The target is a NUDIX domain-containing protein from Chloroflexota.

Target sequence: MEVAVKVRAVIVQNNQVLLVEFDDETGLHYNLPGGTVEVNEFLEDALVREVQEETKALVFIERLMLTHDYIPAISPDAYGETRILTLVYQCSLLPNSPTPAMPDYPDENQTAVRWIDVDKLHTVWLLPEIVDDIWAALR

Starting binder sequence: HKRTPGEEEARKAERKRARKRLRELREQIFDSDDEGEVRRLVAEMRAVAPEHASVLYSHLRHQARYDPRKALLIQKAITAARLAQ

Predicted structure:
């Protein structure tokens, strides 16, 4: 069994968190900027790369703030889901970062890049379900 | 490997049909207060996209977040669907 490793960034500015909006067959949802770490790629390099690819933003990594361990539901007919370890880093925009925006070549399901008030994170469907963990870690 | 334009169009159509069916099932789940009916609907929703089961359950939990009674019905149905698998 393989474990996929993902890295995600909590980028806070003006009491808002940067999120990436996706719309697919499961519905409209949000992720923290980030993605899958490639086989020969360091975790922090993957994070910076994915943030730039999804949002154009250039970030500085401050710390590892939390981890999330996802174990897919067991189904007799669905063995394709991968166990996922997600490492979530607190990040800041570099002074020379472009304003975060939709990239020139977005994933086909990516529909927006948005700042959402930290206090309103529970109002959007965020995957993975870590809003409470984010709030605790930001205190 | 790149998909041809025809293959890509067929894939998009299938995803659109699944999205519509999943939305319809979620609406029916939220319209029902009957535990047995909600259990059946959750199982049907899982069958539409079994590879996304955990994500689909997360969507139901999020949608029910302000309604404790519906949230309980949904959690019971999710538990039943997992035990039946």
């Amino acid at each position: 069994m393989e474990v996929a490793v993902k890295v995600r960034a909590v980028i806070v500015q003006n009491n808002q968190v940067l999120l990436v909006e996706f719309d697919d067959e499961t519905g409209l949802h949000y992720n923290l900027p980030g993605g899958t770490v490639e086989v020969n790629e360091f975790l922090e390099d993957a994070l910076v790369r994915e943030v730039q690819e999804e949002t154009k933003a250039l970030v500085f990594i401050e710390r590892l703030m939390l981890t999330h361990d996802y174990i897919p539901a067991i189904s007799p007919d669905a063995y394709g889901e991968t166990r996922i370890l997600t490492l979530v880093y607190q990040c800041s925009l570099l002074p020379n970062s472009p304003t975060p925006a939709m990239p020139d070549y977005p994933d086909e399901n990516q529909t927006a890049v948005r700042w959402i008030d930290v206090d309103k994170l529970h109002t959007v469907w965020l995957l993975p379900e870590i809003v409470d963990d984010i709030w605790a870690a930001l205190r | 490997h790149k998909r041809t334009p025809g293959e890509e169009e067929a894939r998009k159509a299938e995803r659109k049909r699944a999205r519509k069916r999943l939305r319809e099932l979620r609406e029916q789940i939220f319209d029902s207060d009957d535990e047995g009916e909600v259990r059946r609907l959750v199982a049907e929703m899982r069958a539409v996209a079994p590879e996304h089961a955990s994500v689909l359950y997360s969507h139901l939990r999020h949608q029910a977040r302000y309604d404790p009674r519906k949230a309980l019905l949904i959690q019971k149905a999710i538990t039943a669907a997992r035990l039946a698998q």

Every structure and outcome described here comes from computation, not from experiment.

The first candidate carries the binder mutations R15N, H62D and R65W. Judged against the starting design, the first template, they confer greatly diminished predicted binding, and no reliable complex emerges. In the template, R15 on the first helix forms salt bridges with target E25 and E108. On the third helix, H62 rests against target V124 and W125, and R65 hydrogen-bonds to the backbone of target H122 and T123. Removing two positive charges and adding a negative one probably suits this acidic surface poorly.

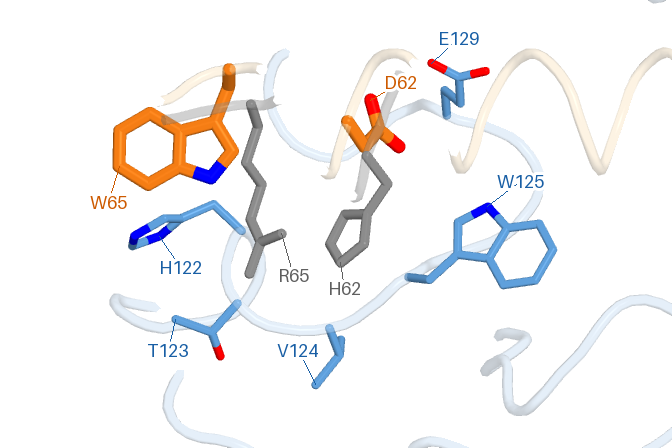
H62D and R65W, laid onto the earlier pose near target H122 to W125, with old side chains gray, new ones orange and target residues blue. Only one of the repeated predictions is pictured each time, with dashes for its possible hydrogen bonds; the description keeps to bonds found in a majority of the models.

With V55R, H59R and H62W, all on the third helix, the predicted hold on the target tightens greatly. V55 touches target T26 and W125; R55 keeps both, reaches L127 and hydrogen-bonds to the backbone of A78 and Y79. R59 retains the histidine's contacts with target W125 and the T26 backbone, adding a bond to the L28 backbone. W62 gives up a backbone bond but spreads across target T123, V124 and W125. Arginine's long stem and hydrogen-donating tip plausibly suit a site that mixes nonpolar surface with backbone carbonyls, though the pose also shifts and no single mutation can take the credit. This candidate becomes the template.

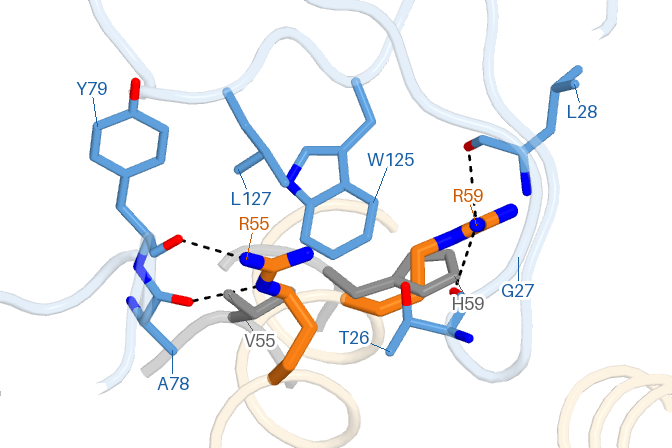
V55R and H59R with target T26, L28, A78, Y79, W125 and L127.

As a variant of this template, the candidate with R26I, R65L and Y66I is a much weaker predicted binder. Binder R26 only grazes target E25 to G27, and Y66 only grazes target H122, whose backbone accepts a hydrogen bond from R65. None of the replacements keeps a steady contact. The loss of that bond and of two positive charges may explain the decline.

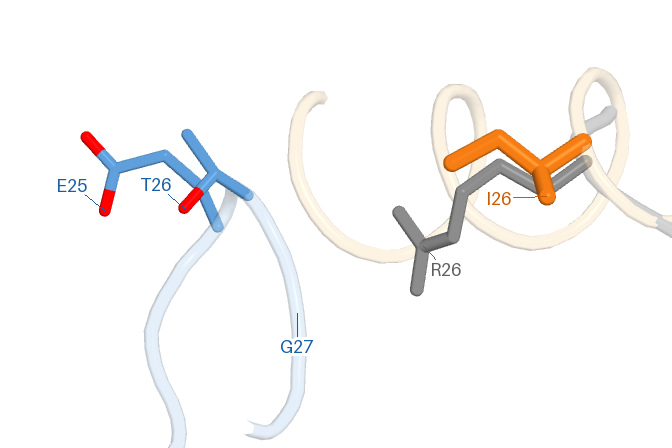
R26I beside target E25, T26 and G27.

Judged against the template, R15E, R26Q and R59M confer sharply diminished binding in the model. E15 places a negative charge beside target E25 and E108, its predecessor's salt-bridge partners, and Q26 has no steady contact. M59 still lies against target W125 but cannot donate arginine's hydrogen bonds, so nonpolar contact is preserved while polar recognition is lost.

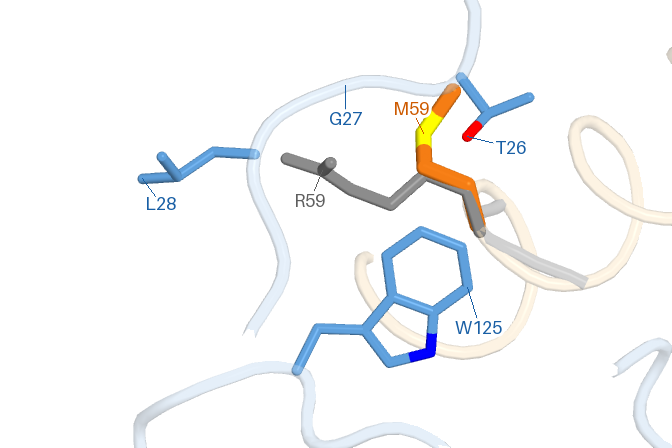
R59M with target T26, L28 and W125.

With R15K, R26V and R65Q, the predicted hold loosens. K15 keeps the salt bridge to target E108 but here loses the one to E25 and the hydrogen bond to N109. V26 and Q65 make no lasting contact. The decline is smaller than in the preceding candidate, perhaps because position 15 stays positive.

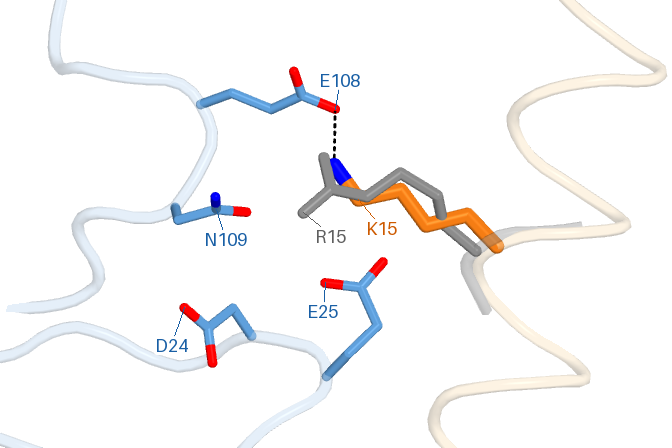
R15K with target E25, E108 and N109.

The candidate with R19Q, R26Y and R55L is expected to be a far weaker binder than the template. Q19 remains against target D24 and E25, trading a hydrogen bond to N109 for one to the D24 backbone, while Y26 merely brushes target T26. L55 touches target T26, A78 and Y79 but lacks arginine's backbone bonds and its reach to W125 and L127. A greasy side chain seems to do only part of the job here.

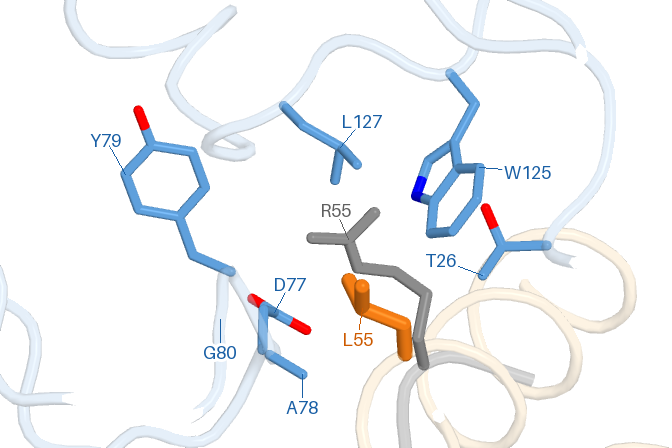
R55L with target T26, A78, Y79, W125 and L127.

Relative to the template, K12S, R55Q and R59N confer greatly reduced predicted binding. S12 drops a marginal contact with target E108. Q55 touches only target T26 and G80, and N59 only W125. Both amides can donate hydrogen bonds, yet neither reproduces those of the arginines, which suggests that length and charge matter too. Binder R11 and R15 each lose a salt bridge as well.

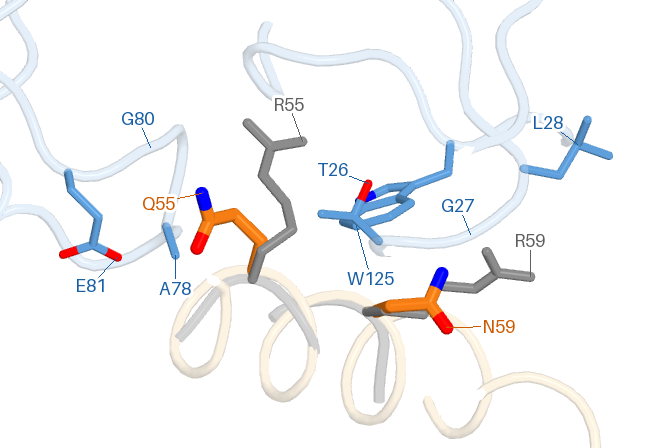
R55Q and R59N with target T26, L28, A78, G80 and W125.

With R15Y, R55F and R59E, the modelled hold loosens drastically, and the binder finds no dependable placement. Three arginines that donate hydrogen bonds to the target are gone. Phenylalanine has no donor, and glutamate would present negative charge to the carbonyls of target T26 and L28.

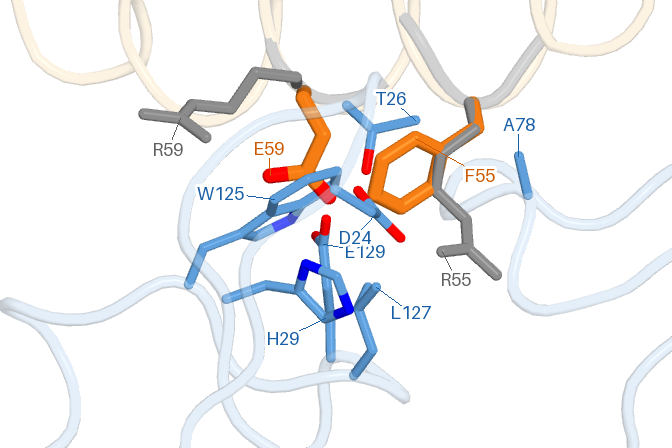
R55F and R59E, laid onto the earlier pose near target T26, A78, W125 and L127.

As a variant of the template, the combination of R15N, R59I and W62Q is a much weaker predicted binder. Its position on the target is uncertain, so only the old contacts can be read: the salt bridges of R15, the backbone bonds of R59 and the broad aromatic contact of W62. The smaller replacements are unlikely to supply these.

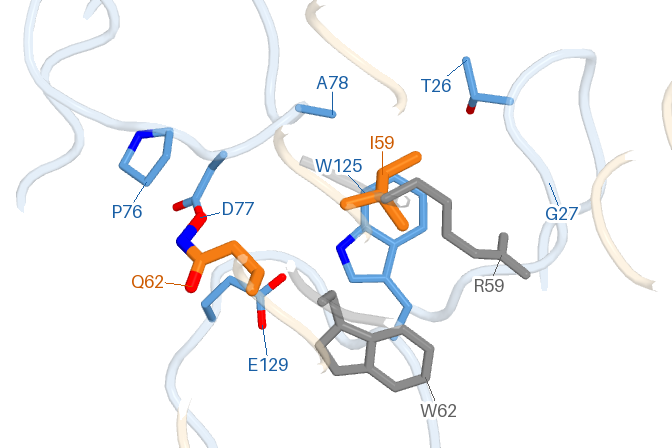
W62Q and R59I near target T26, W125 and E129.

Measured against the template, R15L, R55L and R59D confer severely diminished computed binding, with no trustworthy arrangement of the two chains. Leucine can replace neither the ionic pairing at 15 nor the hydrogen bonds at 55, and aspartate probably disfavors an approach to the target's acidic loops.

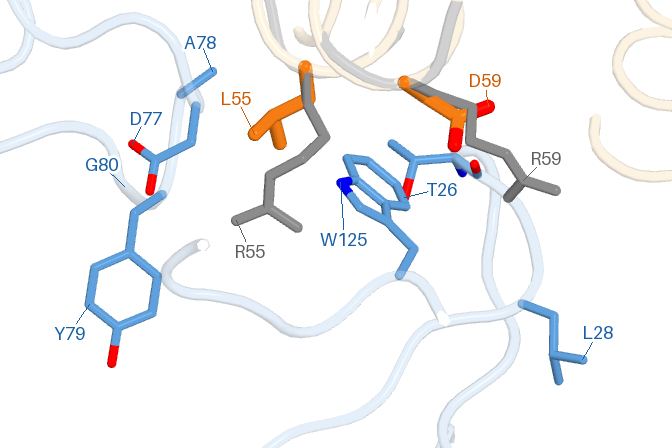
R55L and R59D, laid onto the earlier pose near target T26, L28, Y79 and W125.

With R15P, L56F and S58R, the predicted hold becomes much looser. F56 adds target E25 to leucine's contact with T26. R58 gives up serine's bond to the target P76 backbone but lies along D77, Y79 and W125 and forms a salt bridge with E129. P15, however, only skims target E25. The lost salt bridges at 15, and proline's tendency to disrupt a helix, may outweigh the new contacts.

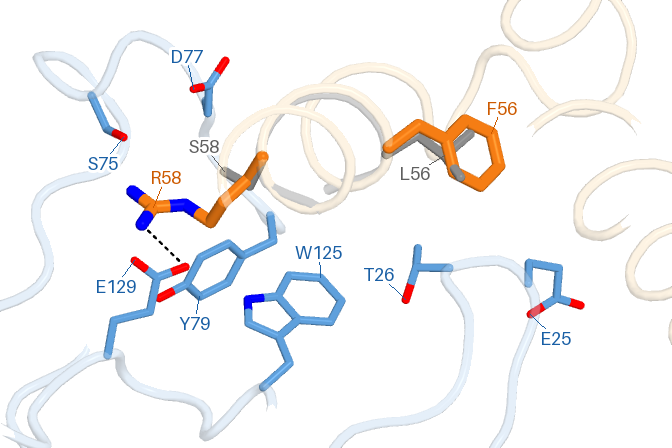
S58R and L56F with target E25, T26, D77, Y79, W125 and E129.

The candidate bearing R26M, R55V and W62R is predicted to bind far more weakly than the template, and its docking is unresolved. M26 alters only a glancing contact. V55 restores the short starting residue, which cannot make arginine's bonds to target A78 and Y79, while R62 removes the ring covering target T123 to W125. Positive charge is apparently not useful at every position.

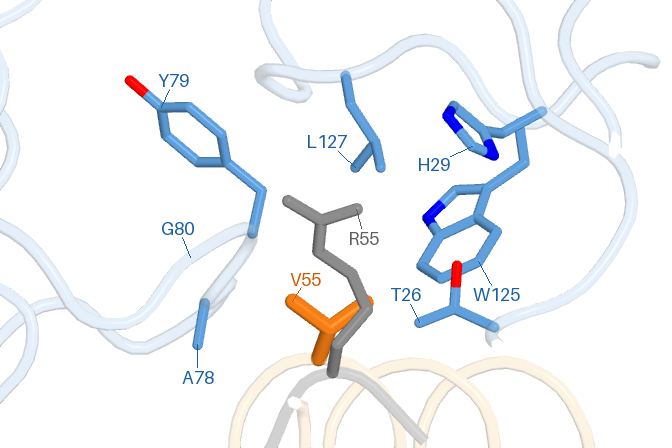
R55V with target T26, A78, Y79, W125 and L127.

Judged against the template, R55W, W62Y and Y66Q confer greatly diminished predicted binding, again without a credible complex. Position 62 stays aromatic and Y66 has little contact to lose. Suspicion therefore falls on the rigid W55, which may not fit where arginine extends between target T26, Y79 and L127, although its effect is not isolated.

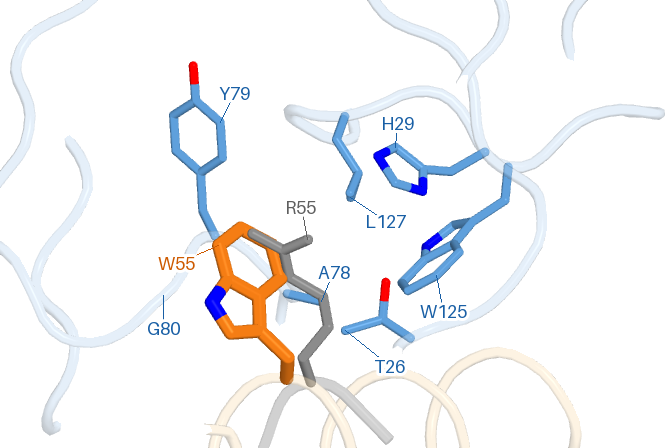
R55W with target T26, Y79, W125 and L127.

With R15Y, R26K and R59W, the computed hold slackens greatly. Y15 touches and hydrogen-bonds to target E25 but replaces two salt bridges. K26 gains a bond to the target T26 backbone, whereas W59 keeps only the contact with W125. Neutral rings appear to be poor substitutes for these two arginines.

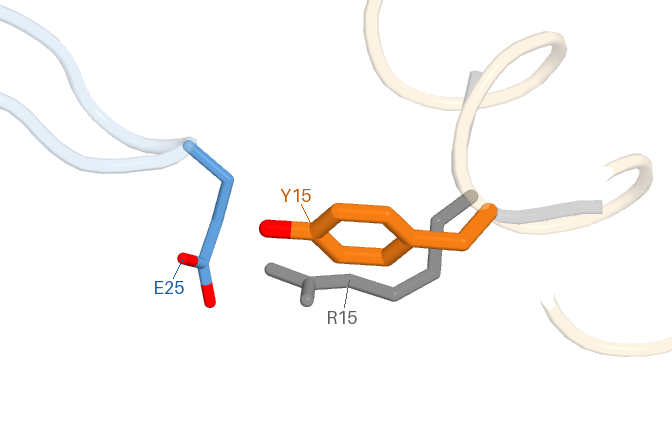
R15Y beside target E25, with the old binder laid onto the new pose.

As a variant of the template, the candidate with R19H, S54T and R59E is a far weaker binder in the model, which cannot place it with confidence. H19 shortens a side chain that reaches target D24, E25 and N109, and T54 modestly enlarges one at the edge of target A78. The charge reversal at 59 is a likely burden, in keeping with the earlier acidic substitutions there.

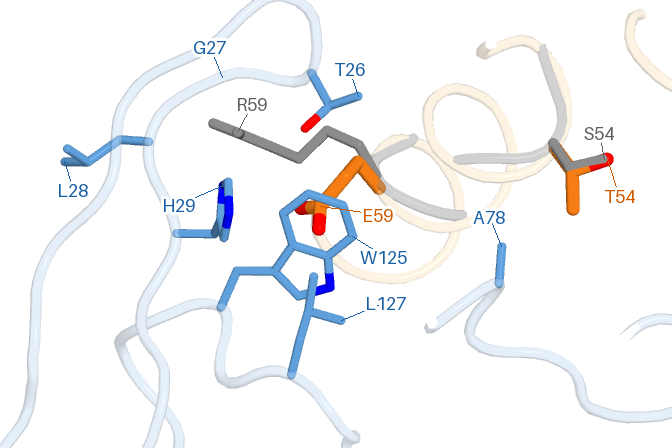
R59E and S54T, laid onto the earlier pose near target T26, L28, A78 and W125.

Compared with the template, R15K, A49L and S54L confer improved predicted binding. Where serine hardly meets target A78, L54 lies along A78, Y79, G80 and E81, and its backbone hydrogen-bonds to E81. L49, in a binder loop, gains light contact with target E25 and T26. K15 keeps the links to target E108 and N109 and touches E25 without a salt bridge. Nearby, binder R19 pairs with target D23, and binder S58 gains contacts with Y79 and W125. Since R15K also appears in a weaker candidate, the added surface at 54 is the likeliest source of the gain, though this is not tested alone. All three mutations pass into the new template.

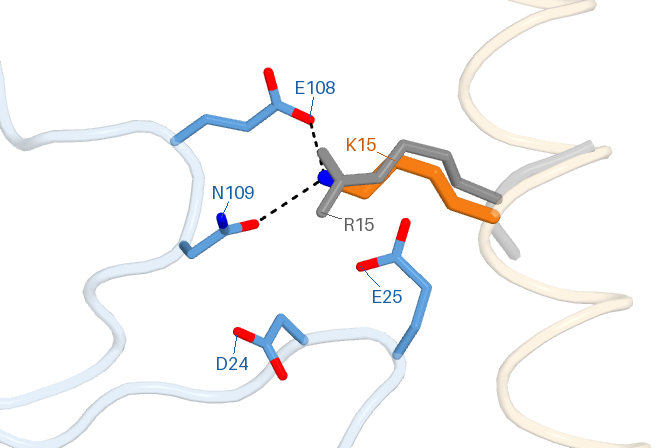
R15K with target E25, E108 and N109.

With K15R, S58P and R59D, the predicted hold loosens sharply, and no settled binding mode remains. R15 simply restores a residue that has served well. Proline removes the hydrogen bonds of S58 to target W125 and E129 and may distort the third helix, while D59 puts an acid where arginine rests against W125.

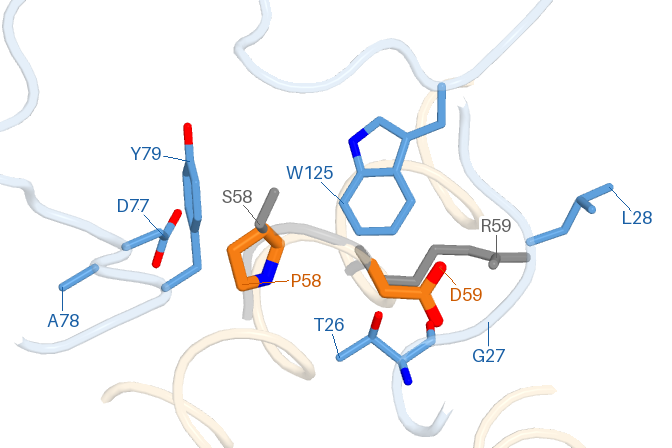
S58P and R59D near target T26, Y79 and W125.

Set beside the template, the candidate with R55I, W62T and R82D is a much weaker predicted binder of uncertain orientation. The short, branched I55 and T62 probably cannot replace the contacts of R55 and W62 around target W125, or their bonds to the backbone of Y79 and V124. D82, on the fourth helix, reverses a charge that only skirts target P72, A73 and A78.

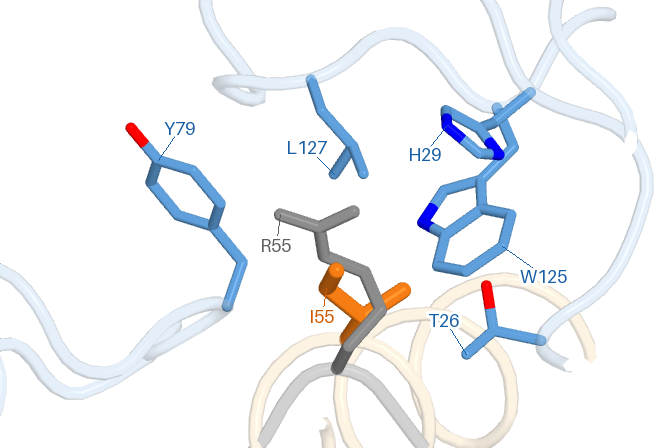
R55I, laid onto the earlier pose near target T26, Y79, W125 and L127.

Judged against the template, R19N, H52T and R59K confer greatly diminished binding in the prediction. N19 loses the salt bridge to target D23 and the contact with D24, keeping only E25. T52 makes faint contact with target T26, and K59 touches W125 much as arginine does. The hydrogen bonds from binder S58 to target W125 and from binder W62 to target V124 also disappear. The lost salt bridge may contribute, but these contacts do not fully explain so large a decline.

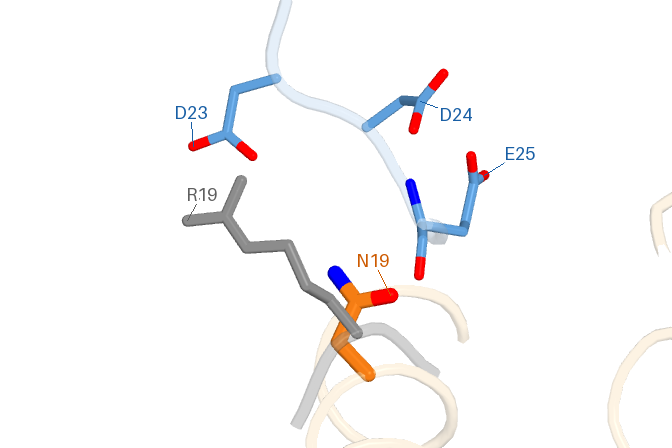
R19N with target D23, D24 and E25.

The best design overall combines V55R, H59R and H62W with R15K, A49L and S54L. It is predicted to bind far better than the starting design, through a confidently modelled interface.

Final binder sequence: HKRTPGEEEARKAEKKRARKRLRELREQIFDSDDEGEVRRLVAEMRAVLPEHALRLYSRLRWQARYDPRKALLIQKAITAARLAQ

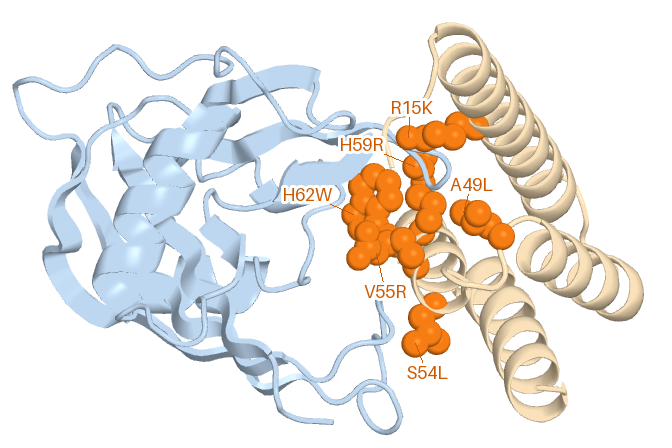
The final complex, with the target pale blue, the binder pale orange and the side chains that differ from the start as orange spheres.

For this target, the predictions favor a binder that meets acidic loops with positive charge and surrounds target W125 with large side chains. On the binder's first helix, R11 and a lysine or arginine at 15 pair with target E108, and R19 pairs with target D23. On the third helix, arginine is favored at 55 and 59 and tryptophan at 62, all touching target W125. Leucine at 54 covers target A78 to E81, L56 meets target T26, and serine at 58 hydrogen-bonds to target W125 and E129. Binder R61 and R65 add bonds to the target backbone.

The predictions disfavor acidic residues at binder positions 15, 59 and 62, neutral replacements for the interface arginines, smaller side chains at 62, and proline within either contacting helix. Because every candidate changes several residues at once, these preferences are inferences from recurring patterns.